# Reading a minibinder interface one side chain at a time

The target was a PTS EIIA type-1 domain-containing protein from Pseudoalteromonas.

Target sequence: MIFSTPIKYAPITQIANPLLHIASPFSGKVLPLIHHPVQLFSTGVLGIGVIVKTNQALMLAPCKGKVIRTTQQGCEFVIRAESGLQLLIHLHIPSEYKKMENLLQHSVGKKSVSPGDVLCYYDVPQDTPILGSLIILNADKLGPCYYPLNNVNAGKDPLITLARACKL

Starting minibinder: DEDEEVSEEDLEEFERLLKEFERKLEEIREEYLESEGPSEEVYDLLEELFEVLKKMRKYPSKYYANNRGFFENLWRVHTGQ

This is the structural model for those sequences.
């Protein structure tokens, strides 16, 4: 089996042969997934992806797709996009705020989503540390994937760009 | 020293370990989705995966071929380096 090549930084304007742009579910600074405090994410055992360090506990659907799985508190969605990608979208907030009374808006229980739908929105204090993650679960046969280092706006800016493999 | 050659016995053992690693990795991914995220079962499987990785670490990087980047990242995160 050939495992996924790690995702790499590249400015979007420098990516050769882009095939697909995945919009960011979160607004903020993009960081490599290796820095995630959840070991299952940072090891890459689930797939390749990135972190978005954000100041709002808000998660938007990056694309049209079917909801494969959602956690009970709405902090994690697995969406199968029309492209066939399975996307894990995760909101990491302190456990004391993961209460239903703080969940202001969500898509828990929905079978499908449209781009920009609010998947999850938590009421959390100002300056609460928040990490968003986007992970491609079925990445093992993909060509190279890239992420930007600049800040991204949820629902507007690409977070992960898939490109055609350059074999020569 | 002439140990730069890949012995058939070492290659067969590494391939056995790689298949064990792949099987365990698939178990982790399946259990994660069934248990609605991280659970004690998923983390127990992850520890087992790292035990396989420790055995694989006895082999030089040439055995890893196209998977070298994947395994280097995994080890770095496991060791905190």
């Amino acid at each position: 089996m050939i495992f996924s090549t790690p995702i790499k930084y590249a400015p979007i304007t420098q990516i050769a042969n882009p095939l697909l742009h995945i919009a960011s579910p979160f607004s903020g600074k993009v960081l490599p997934l290796i820095h995630h405090p959840v070991q299952l994410f940072s090891t890459g055992v689930l797939g390749i992806g990135v972190i978005v360090k954000t100041n709002q506990a808000l998660m938007l659907a990056p694309c049209k797709g079917k909801v494969i799985r959602t956690t009970q508190q709405g902090c994690e969605f697995v969406i199968r996009a029309e492209s066939g990608l399975q996307l894990l979208i995760h909101l990491h907030i302190p456990s004391e705020y993961k209460k239903m009374e703080n969940l202001l808006q969500h898509s828990v229980g929905k079978k499908s989503v449209s781009p920009g739908d609010v998947l999850c929105y938590y009421d959390v204090p100002q300056d609460t540390p928040i990490l968003g993650s986007l992970i491609i679960l079925n990445a093992d046969k993909l060509g190279p994937c890239y992420y930007p280092l600049n800040n991204v706006n949820a629902g507007k800016d690409p977070l992960i760009t898939l490109a055609r493999a350059c074999k020569l | 020293d002439e140990d730069e050659e890949v012995s058939e016995e070492d290659l067969e053992e590494f391939e056995r370990l790689l298949k064990e690693f792949e099987r365990k990795l698939e178990e982790i991914r399946e259990e994660y989705l069934e248990s609605e995220g991280p659970s004690e079962e998923v983390y127990d499987l992850l520890e087992e995966l790292f035990e396989v990785l420790k055995k694989m670490r006895k082999y030089p990087s040439k055995y890893y071929a196209n998977n070298r980047g994947f395994f280097e990242n995994l080890w770095r995160v496991h060791t905190g380096q």

Nothing here was measured; every structure and every effect on binding is a computed prediction.

## Helix 3 and the target's N-terminus

The first candidate combined E36Q, F70W, L74N and V77S, and was predicted to be unfavorable for binding. On binder helix 3, L74 and V77 had rested against target T43, which their polar replacements largely let go. W70 still met target F3, and loop residue 36 stayed peripheral. Binder W75 and H78 reached T43 instead, apparently without compensating, though no single replacement could be blamed.

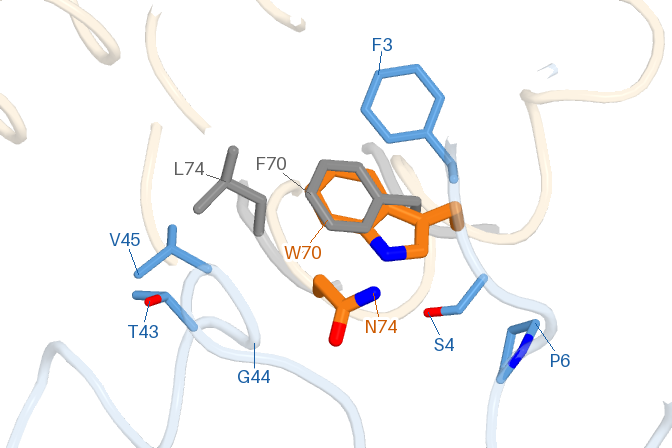
F70W and L74N, with old side chains gray, new ones orange and target residues, including F3, T43 and G44, blue. These views use one predicted model apiece and draw its polar contacts as dashes; the discussion ignores those that don't recur across predictions.

E22K alone was modelled as neither a gain nor a loss relative to the parent sequence, still the starting design, and was not kept. Both side chains lay against target M1 and F3 from helix 1, suggesting that charge mattered little in that arrangement.

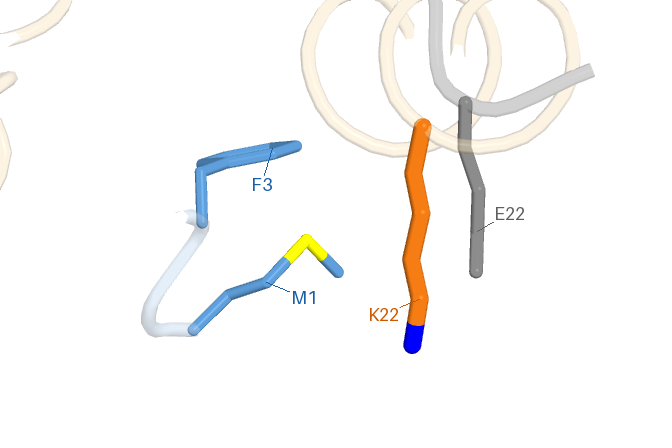
E22K beside target M1 and F3.

## Helices 1 and 2 along the hydrophobic surface

With F21L, Y32K, G37D and N73I, estimated affinity fell far below that of the parent sequence. No reliable complex emerged to inspect. Binder G37 and N73 had been marginal, whereas F21 had met target F3, and Y32 had nestled among target L40, L46, R69 and L88 while hydrogen-bonding to E76. Losing those helix 1 rings was a plausible cause.

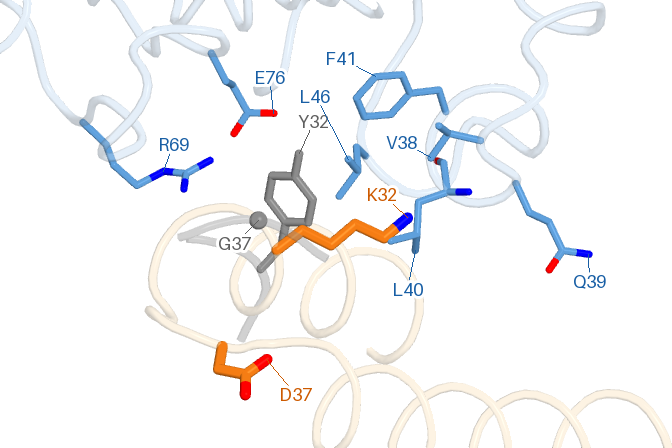
Y32K and G37D overlaid on the parent pose, near target L40, L46, R69 and E76.

With L46S, the prediction was that the binder might well hold the target less avidly. This helix 2 leucine had covered target Q39 and V45, while serine only grazed target L40. A small hydroxyl side chain probably left too much nonpolar surface uncovered.

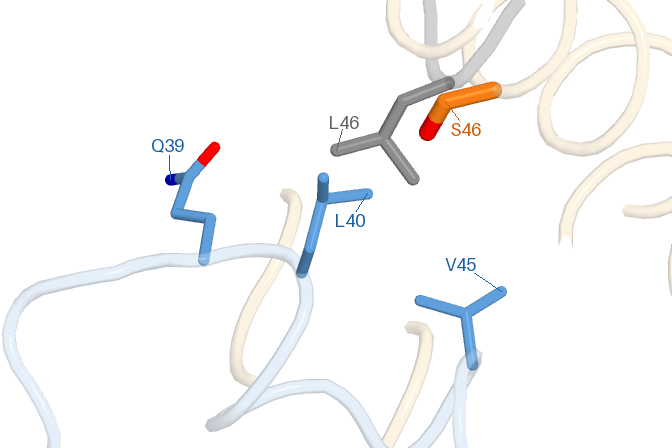
Binder L46S opposite target Q39, L40 and V45.

The combination of Y32W, F70Y, R76K and V77W was computed to be a likely setback. W32 reached further, to target V78 and L137, but gave up the hydrogen bond to E76. On helix 3, Y70 stayed on target F3, K76 had no lasting partner, and W77 spread over target I34, Q39, S42 and T43. Broader contact did not help, perhaps because the tyrosine hydroxyl mattered, although that was not isolated.

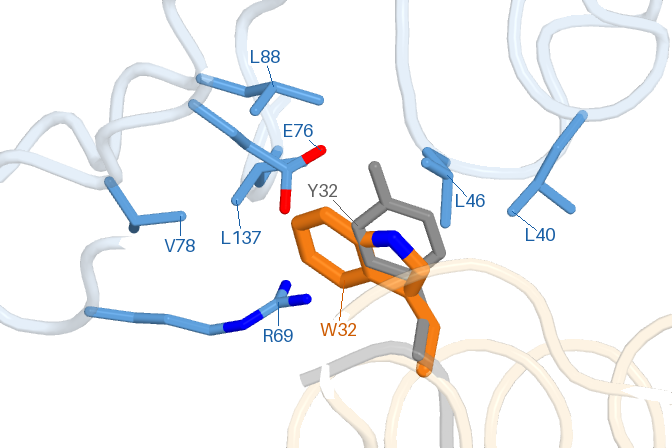
Y32W among target L40, L46, E76, V78 and L137.

For F21Y, the predicted effect was unfavorable. Either ring sat against target F3, so the contacts did not explain it. One possibility was the cost of burying a hydroxyl without a partner.

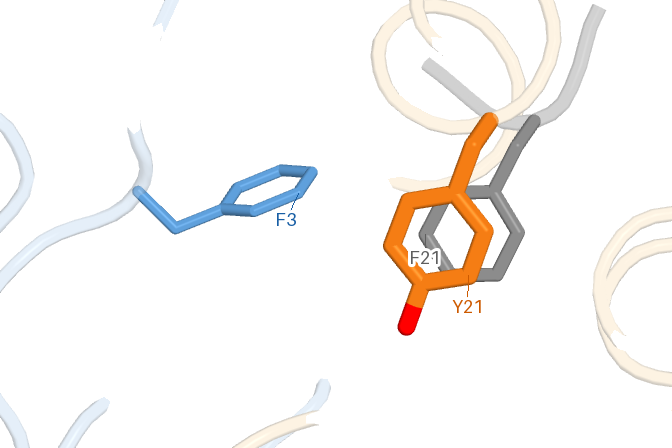
F21Y next to target F3.

In terms of modelled binding, F21N, E22Y, Y32I and F70V were a large step backward from the parent sequence. The candidate could not be placed with confidence. It had lost the binder rings F21 and F70 beside target F3, along with Y32, so two separate patches had probably been weakened at once.

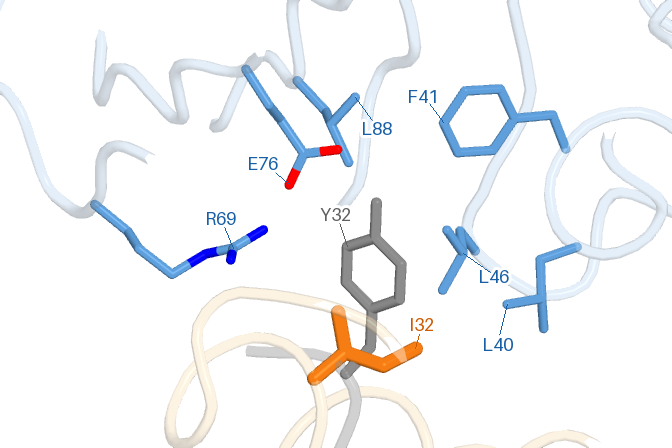
Y32I superimposed on the parent pose, with target L40, L46, R69 and E76.

The candidate carrying L18A, K19R, L25Q and L74V had a higher estimated affinity and became the parent sequence. On helix 1, Q25 left target F3 but stayed against V45 and added a hydrogen bond to its backbone. Glutamine can pack with its methylenes while its amide satisfies an exposed main-chain group, which may have helped.

Meanwhile, A18 met target M1 instead of F3, R19 brushed M1, and V74 only skimmed target T43 and V45. Binder L49 also took over from binder L46 against V45. The credit belonged to the whole set.

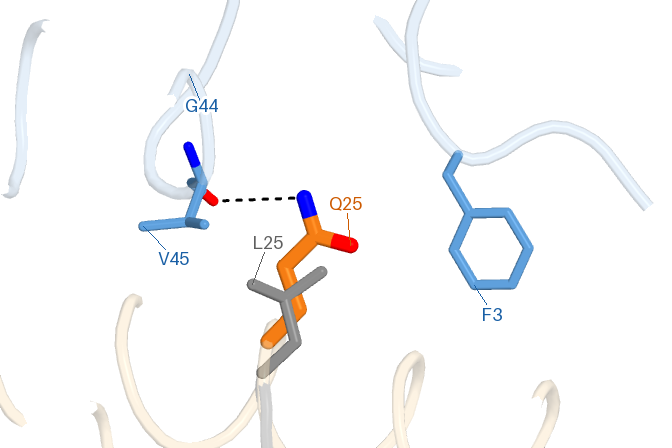
L25Q alongside target F3, G44 and V45.

With V42W, the binder was expected to bind far less avidly. This helix 2 position still touched target L40, but binder L46 lost that residue and binder E36 lost its hold on target T71 and Q72. The bulky indole may have wedged the surfaces apart.

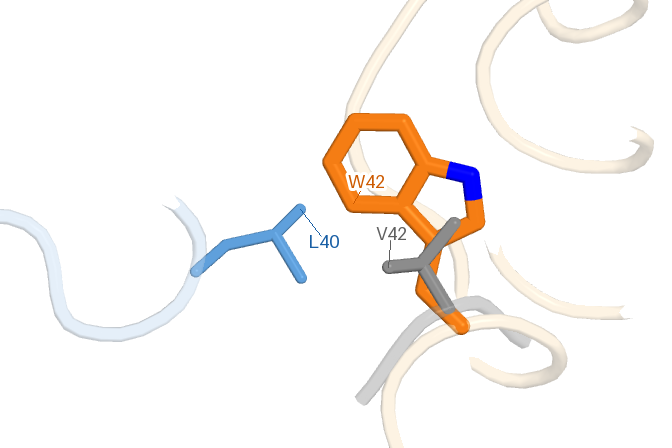
V42W against target L40.

## Around target F3 and T43

Together, A18L, E22K, Q25L and F71L were likely a wash by prediction, and were not kept. The restored leucines and K22 all touched target F3, but L71 on helix 3 scarcely did, and position 25 lost its hydrogen bond to target V45. Binder R29 and E36 also lost bonds to the target backbone, so added packing may have offset losses elsewhere.

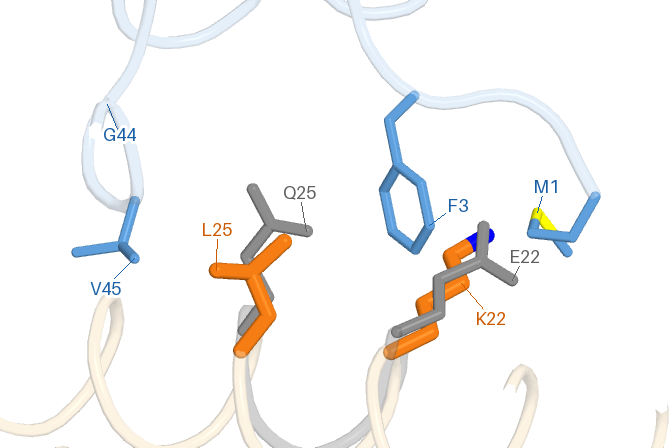
Q25L and E22K with target M1, F3, G44 and V45.

I28V, L46T, F71V and V77S came out as strongly unfavorable in the prediction. Binder L46 had leaned on target Q39 and L40, whereas threonine hardly reached L40. S77 kept target T43 but lost Q39 and S42, V71 stayed on target F3, and V28 remained marginal. Shrinking side chains on all three helices probably loosened the fit, in line with the earlier L46S result.

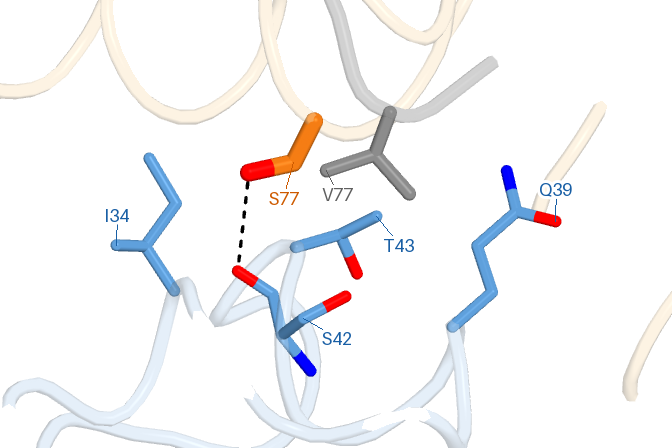
V77S facing target I34, Q39, S42 and T43.

For computed binding, F70L was a step backward from the parent sequence. Leucine left target F3 and only grazed S4, T43 and G44, while binder F21 lost F3 too. The ring at position 70 therefore seemed to hold a cluster of aromatic side chains together.

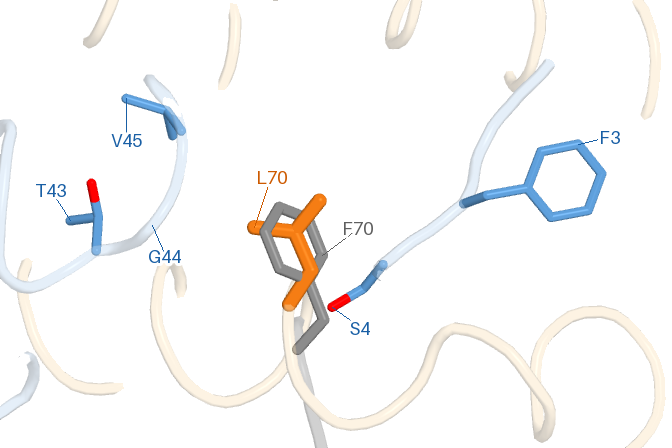
F70L near target F3, S4, T43 and G44.

## Helix 1 and the adjoining loop

The E36D variant's affinity was estimated to be close to that of the parent sequence, which stayed in place. The shorter acid lost its packing against target Q72 but preserved the hydrogen bond to that backbone and the contact with T71. Either length apparently served this loop.

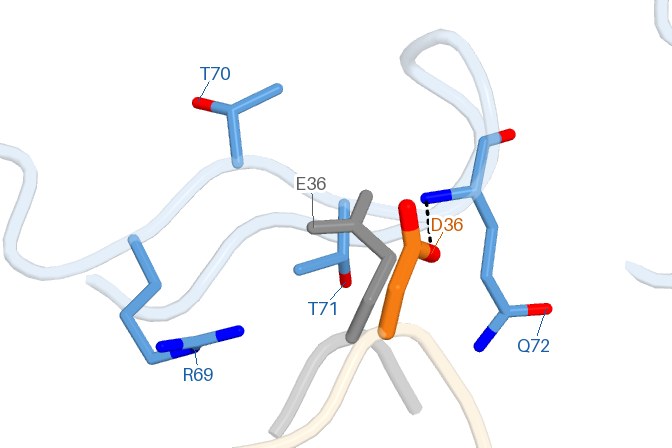
E36D beside target R69, T70, T71 and Q72.

With L33M, the modelled binder might well bind just as before, so leucine stayed. Near the end of helix 1, methionine retained target V78 and added packing and a backbone hydrogen bond with target R69. Binder A18 and E36 lost contacts with target M1 and T71, possibly cancelling any benefit.

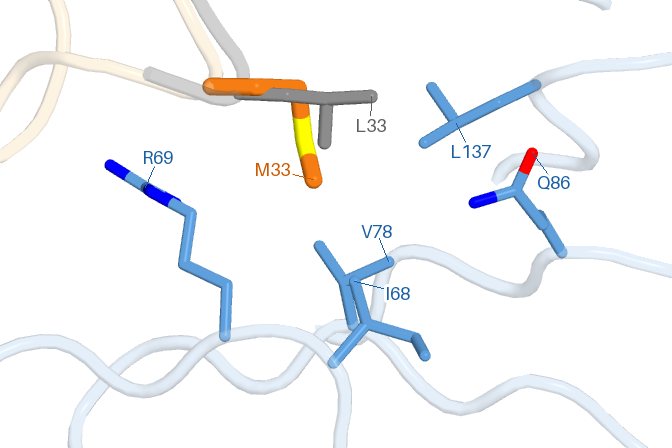
L33M near target R69, V78 and L137.

A18M, I28V, Y32E and F71Y were predicted to be a likely major setback. No dependable bound arrangement was found. Y32E would have put a carboxylate among target leucines and beside the acidic E76, a plausible mismatch, but the accompanying replacements could also have contributed.

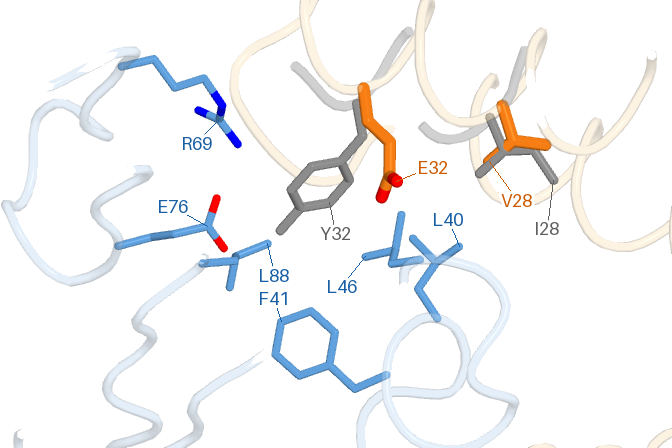
Y32E and I28V laid over the parent pose, with target L40, L46, R69 and E76.

E22K, now made alone on the updated parent sequence, was predicted to be favorable and was carried forward. Glutamate had simply rested on target F3. Lysine kept that contact, hydrogen-bonded to the backbone of target I2 and formed a salt bridge with target D140, using both its aliphatic stem and its charged tip.

Neither polar contact had appeared in the earlier K22 candidates, both of which had leucines at 18 and 25. The replacement's value thus seemed to depend on its neighbors.

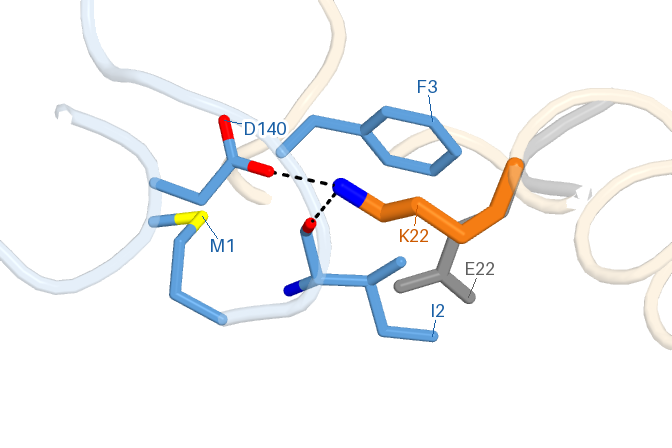
E22K with target M1, I2, F3 and D140.

## Polar contacts along target S42 to L46

In predicted binding, N73H neither gained nor lost against the parent sequence, and was not adopted. The helix 3 asparagine had hydrogen-bonded to the backbones of target S42 and T43. Histidine kept the S42 bond and lay against target I34 and T43, seemingly an even exchange.

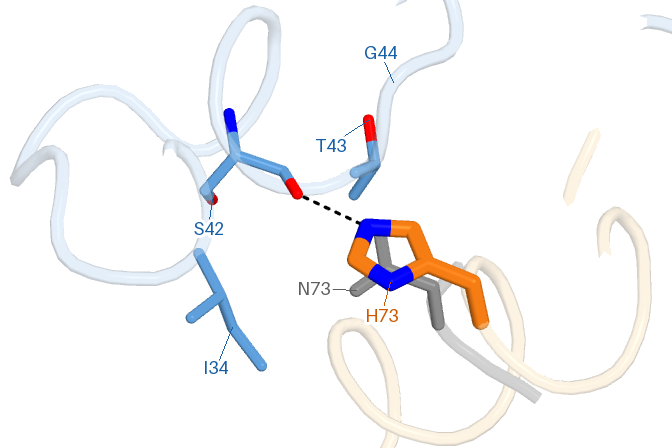
N73H beside target I34, S42, T43 and G44.

The candidate with I28W, R29N, E36L and L46R had an estimated affinity far below that of the parent sequence. It gave no trustworthy complex, leaving only the old contacts as a guide. R29 had bonded to the backbone of target L46 and paired with D140, which a short, neutral asparagine could hardly reproduce. The other replacements added bulk near target V45, removed the acid by Q72 and put charge against L40; any could have hurt.

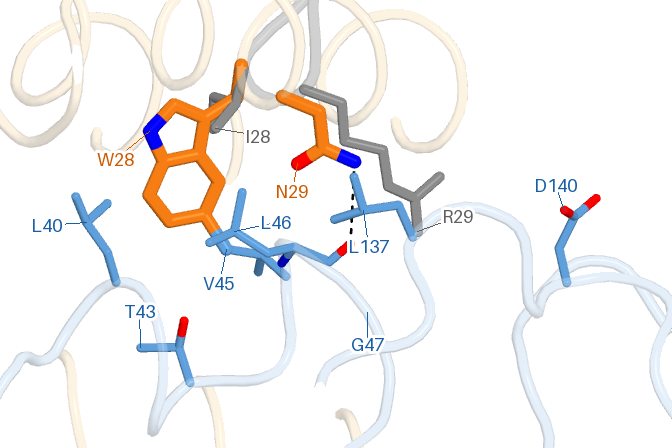
R29N and I28W placed on the parent pose, near target V45, L46 and D140.

## The whole interface

The best design overall carried L18A, K19R, E22K, L25Q and L74V. It had a confidently modelled interface and was predicted to bind better than the start.

Final sequence: DEDEEVSEEDLEEFERLAREFKRKQEEIREEYLESEGPSEEVYDLLEELFEVLKKMRKYPSKYYANNRGFFENVWRVHTGQ

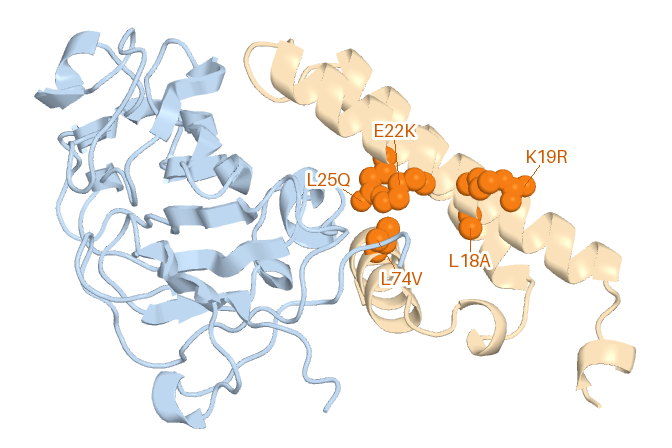
The final complex, with the target pale blue, the binder pale orange and side chains that differ from the start as orange spheres.

The predictions favored a binder with phenylalanines at 21, 70 and 71 around target F3, with the most direct evidence for 21 and 70. They also favored Y32 beside target E76: every candidate replacing it fared worse, although none changed it alone. On helix 2, compact V42 and hydrophobic L46 suited target L40, while V77 on helix 3 covered target T43.

Around that core, the preferred design used binder Q25 to reach the target V45 backbone, and K22 and R29 to pair with target D140, with K22 helping only in the right background. Binder positions 33, 36 and 73 tolerated methionine, aspartate and histidine, respectively. The predictions argued against tryptophan at 42, small polar residues at 46, an added hydroxyl at 21, and removing the rings at 32 or 70.